The starting design was an antibody Fv modelled against a DUF1499 domain-containing protein from Gammaproteobacteria, with its two chains gathered around a hydrophobic stretch of the target. All the structures and changes in binding described here were predicted, not measured.

Target: MGILAGRRPKYLGARDGKLAPCSWKPNCVSSQSEGRHFIKPMQFNYEPSVAWAKLKAILGSMPGVNIVANDGFYLHAECSSSVLGFVDDLELLLIPEEKICHIRSAARLGLSDLGVNRKRANFIRQRFDQ

Starting Fv: VH: QVQLQQSGPRLVRPSQTLSLTCAISGDSVSGKKISISWIRQSPSRGLEWLGRTLIGDGGANYYAVSVKSRITVNPDTSRNQFTLQLNSVTPEDTALYYCARTALDLETGRYSFYWGQGTLVTVSS VL: QSALTQPASVSGSPGQSITISCTGTSSEVRKGNGVSWYQQHPDKAPKVLLYDDSKRPSGVSSRFSGSKSGNTASLTISGLQAEDQADYHCSSRLRPDLDVFGGGTKLTVL

Computed backbone of the complex, before any changes:
């Protein structure tokens, strides 16, 4: 799949069941991080394909979210997080055998996101748990 | 108080490069996220967004598809100036050109919006 | 190339309320990254009245309000005043590299 490969930033994507780690900056949340960057993954107990379809529908309903890569159980969306036109990168990685979908949401530029990435990830999980 | 002063030629011949400068005064960039946009206005097309420069961490430029092959925005942060270049102009590029600044103050969470006065550029022989 | 549709003109009398519509696709309005509204007096640059559908910058009168229903965003001006006579534009950002404007609405205060 060449759609995500070579797109900026280069660290985006899934490798060996993992999304990129967060940097030290307070502008990233990930279900695969620890400490202040941590956020709960989405959990489910039904068919992974059904969960994945639900997640895509949630993203499709969200203002400013533009899916730019969708391959298997990996997804990358670009999110406008402000009036300014700054871009956040949202990634989902569903692990079918664990019935978990991991999430990473991070600002592309700047030190602080004023909590926007955590708010976005929490919103997706809340909708998913409905 | 933030002011955006625009400068540049008012007449450009077809096939040449249109070059406009937006100089920003009265503002600190510290503790803010800042976006600089270029917009033009003509009777036939109304308002048309041309591009956006995001300030911070090396910056980023976004350009409208309609002009992407011909447009460049060059930031000069030491002089707080931003220069628009539009290559290979035709009479269809005749318009009133604006620069605009939008900022988010990271301490207060407040947005501010400022527009330049506009520069009427005519593309004609 | 405007994909957002506004009425070409509207009119009202002092003290009345008027509403200007801005209609687009689901991606431009309902699912877009917030609709903005601008006021433009003759020979002046546009001024932001509203952003994110309904939020007012500092210094903008509470007489200006915004709402969104389906694929239509609306600017409402209450207590219409003579100085409200101007052109009004809406805009939406669909992607970091795509902003679109409406065609504009001329408001006449009679």
């Amino acid at each position: 799949m060449g759609i995500l490969a070579g797109r900026r930033p280069k660290y985006l994507g899934a490798r060996d069941g993992k999304l990129a780690p967060c940097s030290w900056k307070p502008n990233c949340v990930s279900s695969q991080s620890e400490g202040r960057h941590f956020i709960k993954p989405m959990q489910f107990n039904y068919e992974p394909s059904v969960a994945w379809a639900k997640l895509k529908a949630i993203l499709g309903s969200m203002p400013g979210v533009n899916i730019v890569a969708n391959d298997g159980f990996y997804l990358h969306a670009e999110c406008s997080s402000s009036v300014l036109g700054f871009v956040d990168d949202l990634e989902l990685l569903l692990i079918p055998e664990e019935k978990i979908c991991h999430i990473r949401s991070a600002a592309r530029l700047g030190l602080s996101d004023l909590g926007v990435n955590r708010k976005r990830a929490n919103f997706i999980r809340q909708r998913f748990d409905q | 108080q933030v002011q955006l002063q625009q400068s540049g030629p008012r007449l450009v011949r077809p096939s040449q490069t249109l070059s406009l400068t937006c100089a920003i005064s009265g503002d600190s960039v510290s503790g803010k996220k800042i976006s600089i946009s270029w917009i033009r206005q003509s009777p036939s097309r109304g308002l048309e967004w041309l591009g956006r420069t995001l300030i911070g961490d090396g910056g980023a430029n976004y350009y409208a598809v309609s002009v992407k092959s011909r447009i460049t925005v060059n930031p000069d942060t030491s002089r707080n100036q931003f220069t628009l270049q539009l290559n290979s102009v035709t009479p269809e590029d005749t318009a009133l050109y604006y620069c605009a600044r939008t900022a988010l103050d990271l301490e207060t969470g407040r947005y501010s919006f400022y527009w330049g006065q506009g520069t009427l550029v005519t593309v004609s022989s | 190339q405007s994909a957002l549709t506004q009425p070409a003109s509207v009119s009202g009398s002092p003290g009345q309320s008027i509403t200007i519509s801005c209609t687009g696709t689901s991606s431009e309005v309902r699912k877009g990254n917030g609709v903005s509204w601008y006021q433009q007096h003759p020979d002046k640059a546009p001024k932001v009245l509203l952003y994110d559908d309904s939020k007012r910058p500092s210094g903008v009168s509470s007489r200006f309000s915004g709402s969104k229903s389906g694929n239509t965003a609306s600017l409402t001006i209450s207590g219409l005043q003579a100085e409200d006579q101007a052109d009004y534009h809406c805009s939406s950002r669909l992607r970091p590299d795509l902003d679109v404007f409406g065609g504009g609405t001329k408001l006449t205060v009679l």

Antibody residues carry H: or L: for the heavy or light chain and are numbered sequentially along each. Target residues have no prefix.

At the centre of the site lay Val83, Leu84, Gly85, Phe86 and Val87. H:Tyr111, H:Phe113 and L:Tyr51 surrounded Val83, while residues from CDR-H1 and CDR-H3 closed around Leu84. Nearby, H:Lys33 hydrogen-bonded to the Ser112 backbone and H:Asp57 formed a salt bridge with Lys25. Each design was built on and compared with the best so far, called the reference, beginning with this Fv.

The swap L:R95E, in CDR-L3, gave a poorer predicted binder. The arginine had only grazed Asn66, and the variant could not be placed on the target with confidence. The charge reversal may have mattered, but so faint a contact explains little.

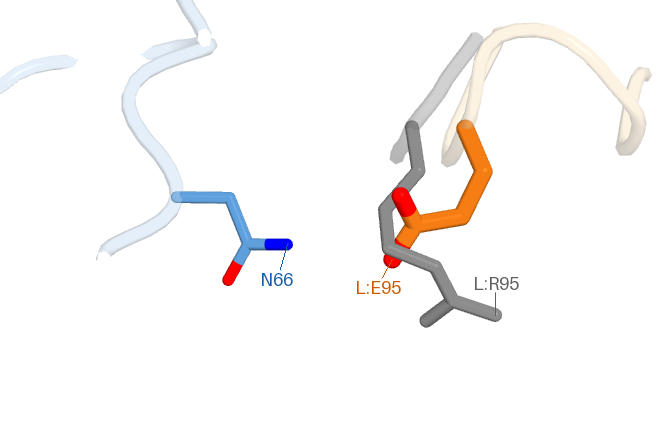
L:R95E beside Asn66, with the old side chain in gray, the new one in orange and the target in blue. Here and below, any dashes link polar atoms that lie close in one sampled model; some don't hold up in repeat predictions, and the text doesn't count them.

H:Y111D, in CDR-H3, came out behind in the prediction. The tyrosine had rested against both Val83 and Leu84. No reliable pose emerged for the aspartate design, but a small, charged side chain is probably a poor cover for two hydrophobic ones.

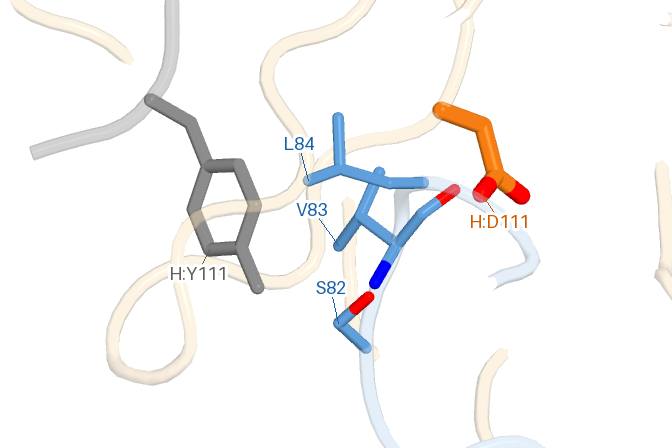
H:Y111D laid onto the reference's pose, with Ser82, Val83 and Leu84.

In CDR-H2, H:L54I ranked lower. Leucine had lain against Gly85, Phe86 and Leu109, whereas the isoleucine design's placement was uncertain. The two residues are equal in size, which suggests that branching next to the backbone fitted this spot badly.

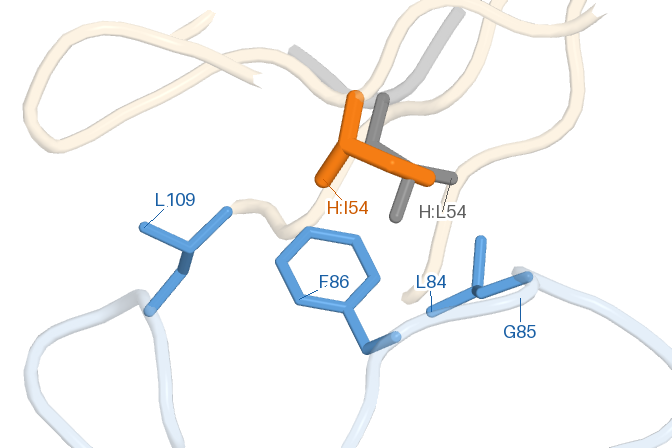
H:L54I with Leu84, Gly85, Phe86 and Leu109.

Reversing a CDR-H1 charge with H:K33E was predicted to be deleterious. Lysine had done two jobs, touching Leu84 and Phe86 while hydrogen-bonding to the Ser112 backbone. The variant had no dependable pose, though glutamate's shorter reach and inability to donate a hydrogen bond offer a plausible reason.

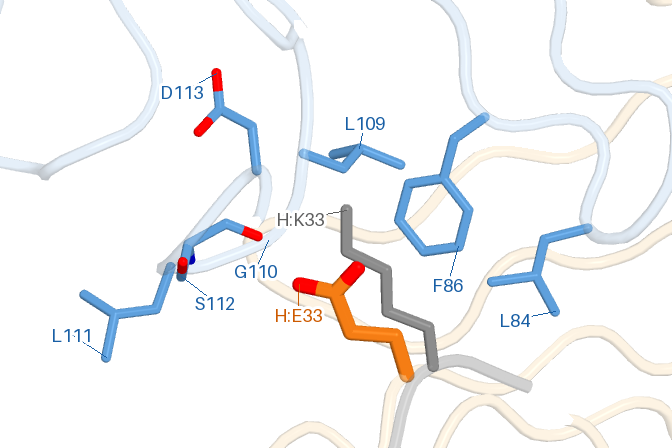
H:K33E with Leu84, Phe86 and the loop from Leu109 to Asp113.

The pair H:I34F/L:Y51Q brought a predicted loss. H:Ile34, in CDR-H1, had just brushed Leu84 and Phe86, and the framework residue L:Tyr51 had leaned on Val83. Either the added bulk or the missing tyrosine ring could have been responsible, and there was no trustworthy model of the new contacts.

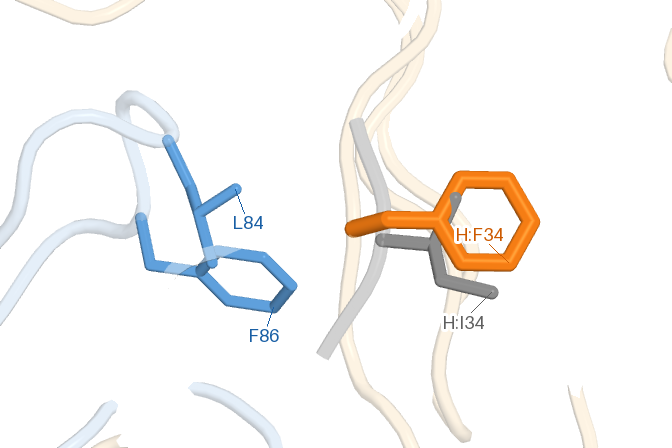
H:I34F laid onto the reference's pose, with Leu84 and Phe86.

With H:D57Y, in CDR-H2, the design ranked lower. Its position on the target was unresolved, but tyrosine cannot replace aspartate's salt bridge to Lys25, and that may have contributed. The starting Fv remained the reference.

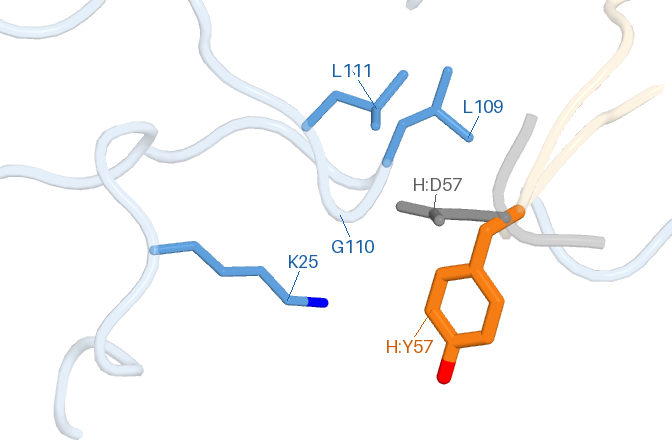
H:D57Y with Lys25, Leu109, Gly110 and Leu111.

H:G59I, in the same loop, produced a large predicted gain and became the reference. Glycine had only skimmed Leu109. Isoleucine kept that light touch and extended it to the target's N-terminal segment, Gly2 through Gly6. Meanwhile, H:Tyr62 gained a hydrogen bond to the Gly6 backbone, H:Lys33 eased off Leu84, and H:Leu54 eased off Leu109. Since the isoleucine's own contacts were faint, the benefit may have come from the loop settling toward the N-terminal helix.

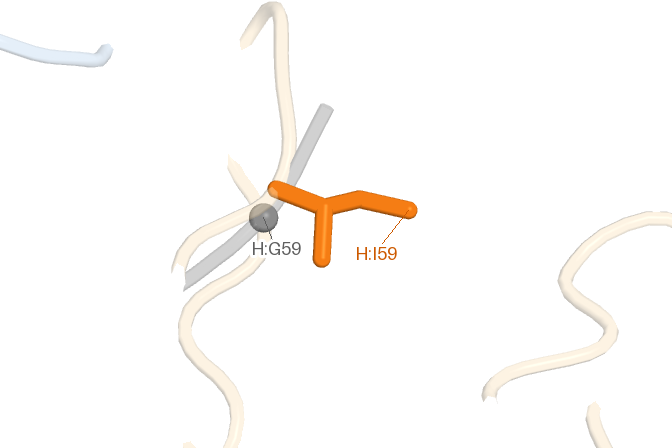
H:G59I, with no target residue close enough to be drawn.

The CDR-H2 double swap H:L54V/H:A60M fell behind this new reference in the prediction. Valine held on to Phe86 but lost Gly85. Methionine pressed against Leu4, Arg108 and Leu109, where alanine had made only glancing contacts. H:Asn61 gained a backbone hydrogen bond to Gly6 as H:Tyr62 lost its own, and H:Pro75 met Ile3. The valine would fit the earlier hint against branching near the backbone, but neither swap was tested alone.

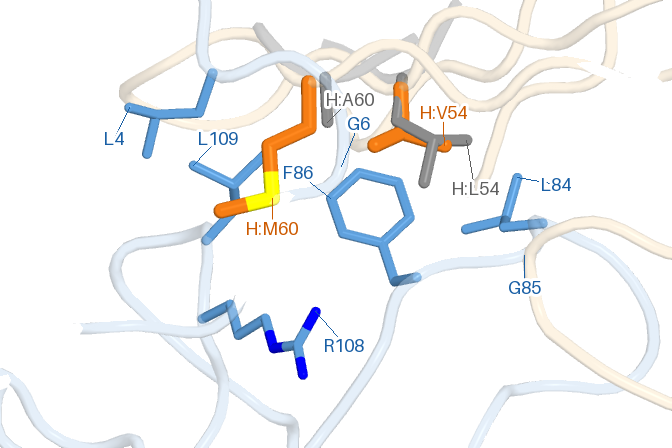
H:L54V/H:A60M with neighbours including Leu4, Gly85, Phe86, Arg108 and Leu109.

H:S35A/H:R110K made a better predicted binder, and both swaps were carried forward. In CDR-H1, alanine stayed against Leu84 but gave up serine's hydrogen bond to that residue's backbone. In CDR-H3, neither the arginine nor the lysine touched the target consistently. Elsewhere, H:Tyr62 picked up Val87 and L:Arg93 lost a hydrogen bond to the Val83 backbone. A nonpolar neighbour may suit Leu84, although the credit could not be assigned to either swap.

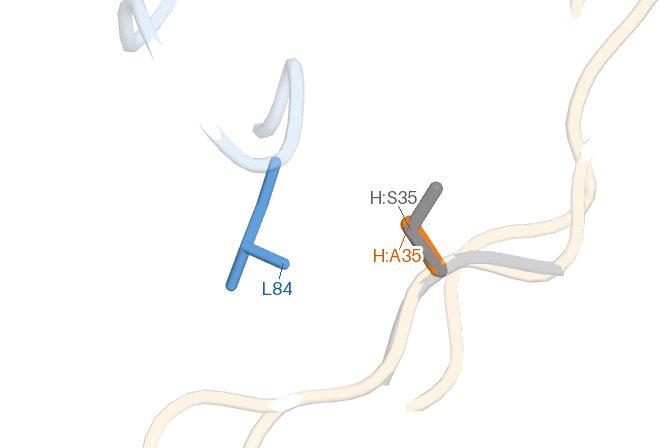
H:S35A beside Leu84.

H:I55L was predicted to be neutral and was not kept. This CDR-H2 isoleucine had brushed Phe86 and Leu109, and leucine brushed only Phe86. Such a marginal position presumably had little at stake.

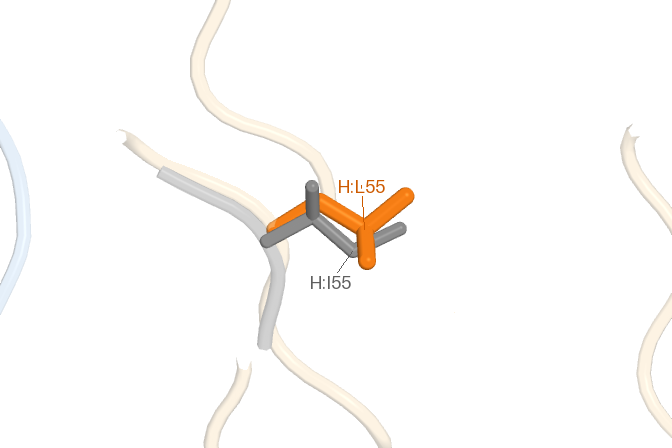
H:I55L, with no target residue near enough to appear.

Back in CDR-H1, H:K33I caused a large predicted loss. Isoleucine kept the contact with Phe86 and added Leu84, which H:Leu104 now also met. However, the hydrogen bond to Ser112 disappeared and H:Leu54 slipped off Gly85. Together with the glutamate result, this suggested that lysine's long stem and hydrogen-bonding tip suited the site better than extra hydrophobic contact did.

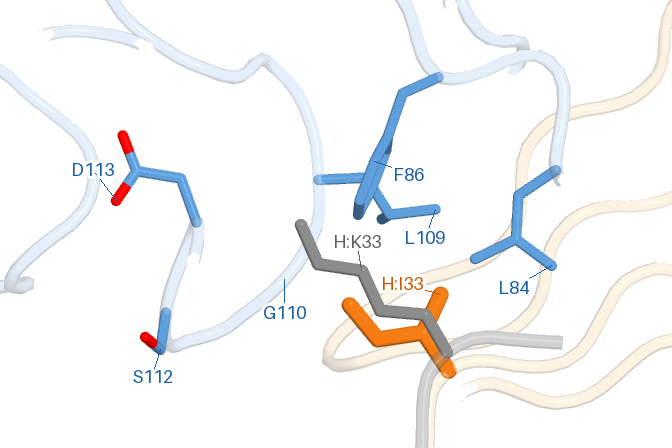
H:K33I with Leu84, Phe86, Leu109, Gly110, Ser112 and Asp113.

The CDR-H2 swap H:G56L came out level in the prediction, leaving the reference unchanged. Glycine had hardly touched Phe86, Leu109 and Gly110. Leucine settled against Phe86 and Gly110, forming a backbone-to-backbone hydrogen bond with the latter, and H:Lys33 regained Leu84. In exchange, the design lost the Ser112 hydrogen bond, the Lys25 salt bridge and H:Leu54's contact with Gly85. Gains and losses apparently cancelled.

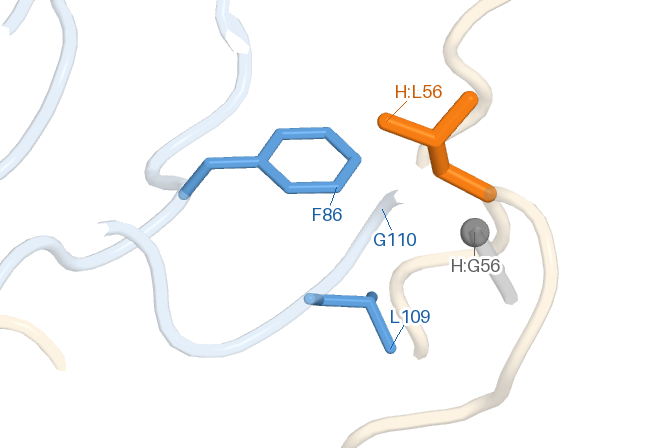
H:G56L with Phe86, Leu109 and Gly110.

H:D57R ranked lower than the reference. By now the aspartate was pairing with Lys25, hydrogen-bonding to the Gly110 backbone and lying against Gly110 and Leu111. Arginine kept only the packing against Gly110, although L:Arg93 recovered its bond to Val83. As with tyrosine, removing the negative charge opposite Lys25 was a likely cost.

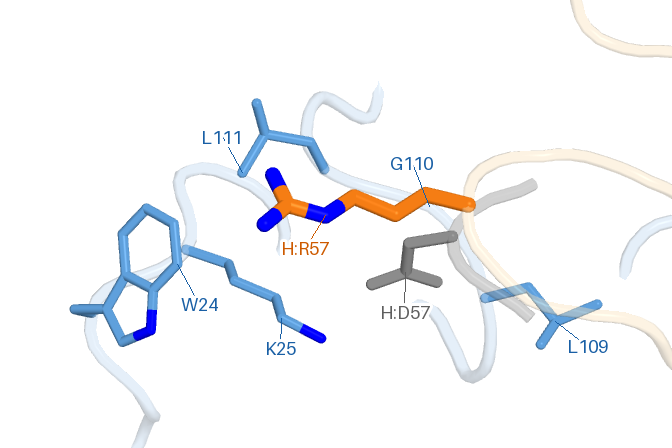
H:D57R with Trp24, Lys25, Leu109, Gly110 and Leu111.

In CDR-L1, L:G32L came out ahead in the prediction and was kept. Glycine had grazed Pro63 and Gly64, while leucine grazed only Pro63. Its neighbour L:Asn33 moved against Gly64 and lost hydrogen bonds to the Ser80 side chain and Ser81 backbone. These contacts do not explain the gain, though replacing a flexible glycine might have steadied the loop.

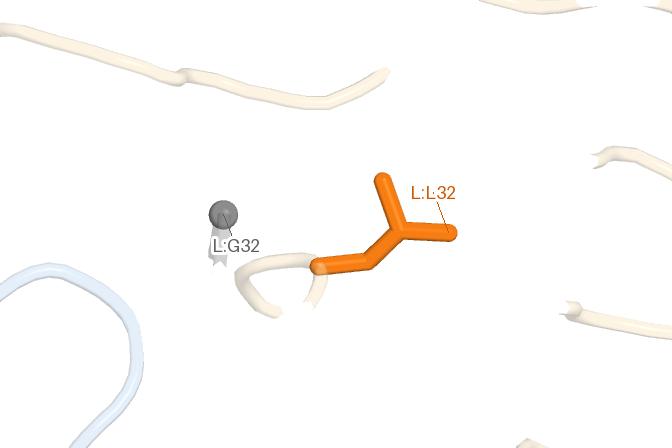
L:G32L, with no target residue within drawing distance.

The best design overall therefore carried H:S35A/H:G59I/H:R110K/L:G32L. It was a far better predicted binder than the start, with an interface modelled at moderate confidence.

Final Fv: VH: QVQLQQSGPRLVRPSQTLSLTCAISGDSVSGKKIAISWIRQSPSRGLEWLGRTLIGDGIANYYAVSVKSRITVNPDTSRNQFTLQLNSVTPEDTALYYCARTALDLETGKYSFYWGQGTLVTVSS VL: QSALTQPASVSGSPGQSITISCTGTSSEVRKLNGVSWYQQHPDKAPKVLLYDDSKRPSGVSSRFSGSKSGNTASLTISGLQAEDQADYHCSSRLRPDLDVFGGGTKLTVL

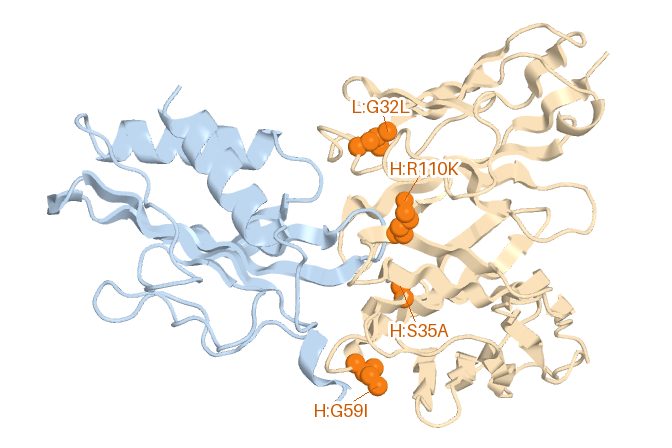
The final complex, with the target in pale blue, the Fv in pale orange and side chains that differ from the start as orange spheres.

Against this target, the predictions favored a largely nonpolar cradle for Val83 through Val87. That meant aromatic rings around Val83 (H:Tyr111, H:Phe113 and L:Tyr51), small or aliphatic side chains around Leu84 (H:Ala35, H:Thr102 and H:Leu104), and H:Leu54 over Gly85 and Phe86. Beside this core, they favored a long hydrogen-bond donor, H:Lys33, for the Ser112 backbone and an acid, H:Asp57, opposite Lys25. At the rim, the hydrophobic H:Ile59 and L:Leu32 were preferred to glycine despite making little direct contact.

The predictions argued against a charge in place of H:Tyr111, branching near the backbone in place of H:Leu54, and trading away the charges of H:Lys33 or H:Asp57. Added packing that cost those two residues their polar contacts at best broke even.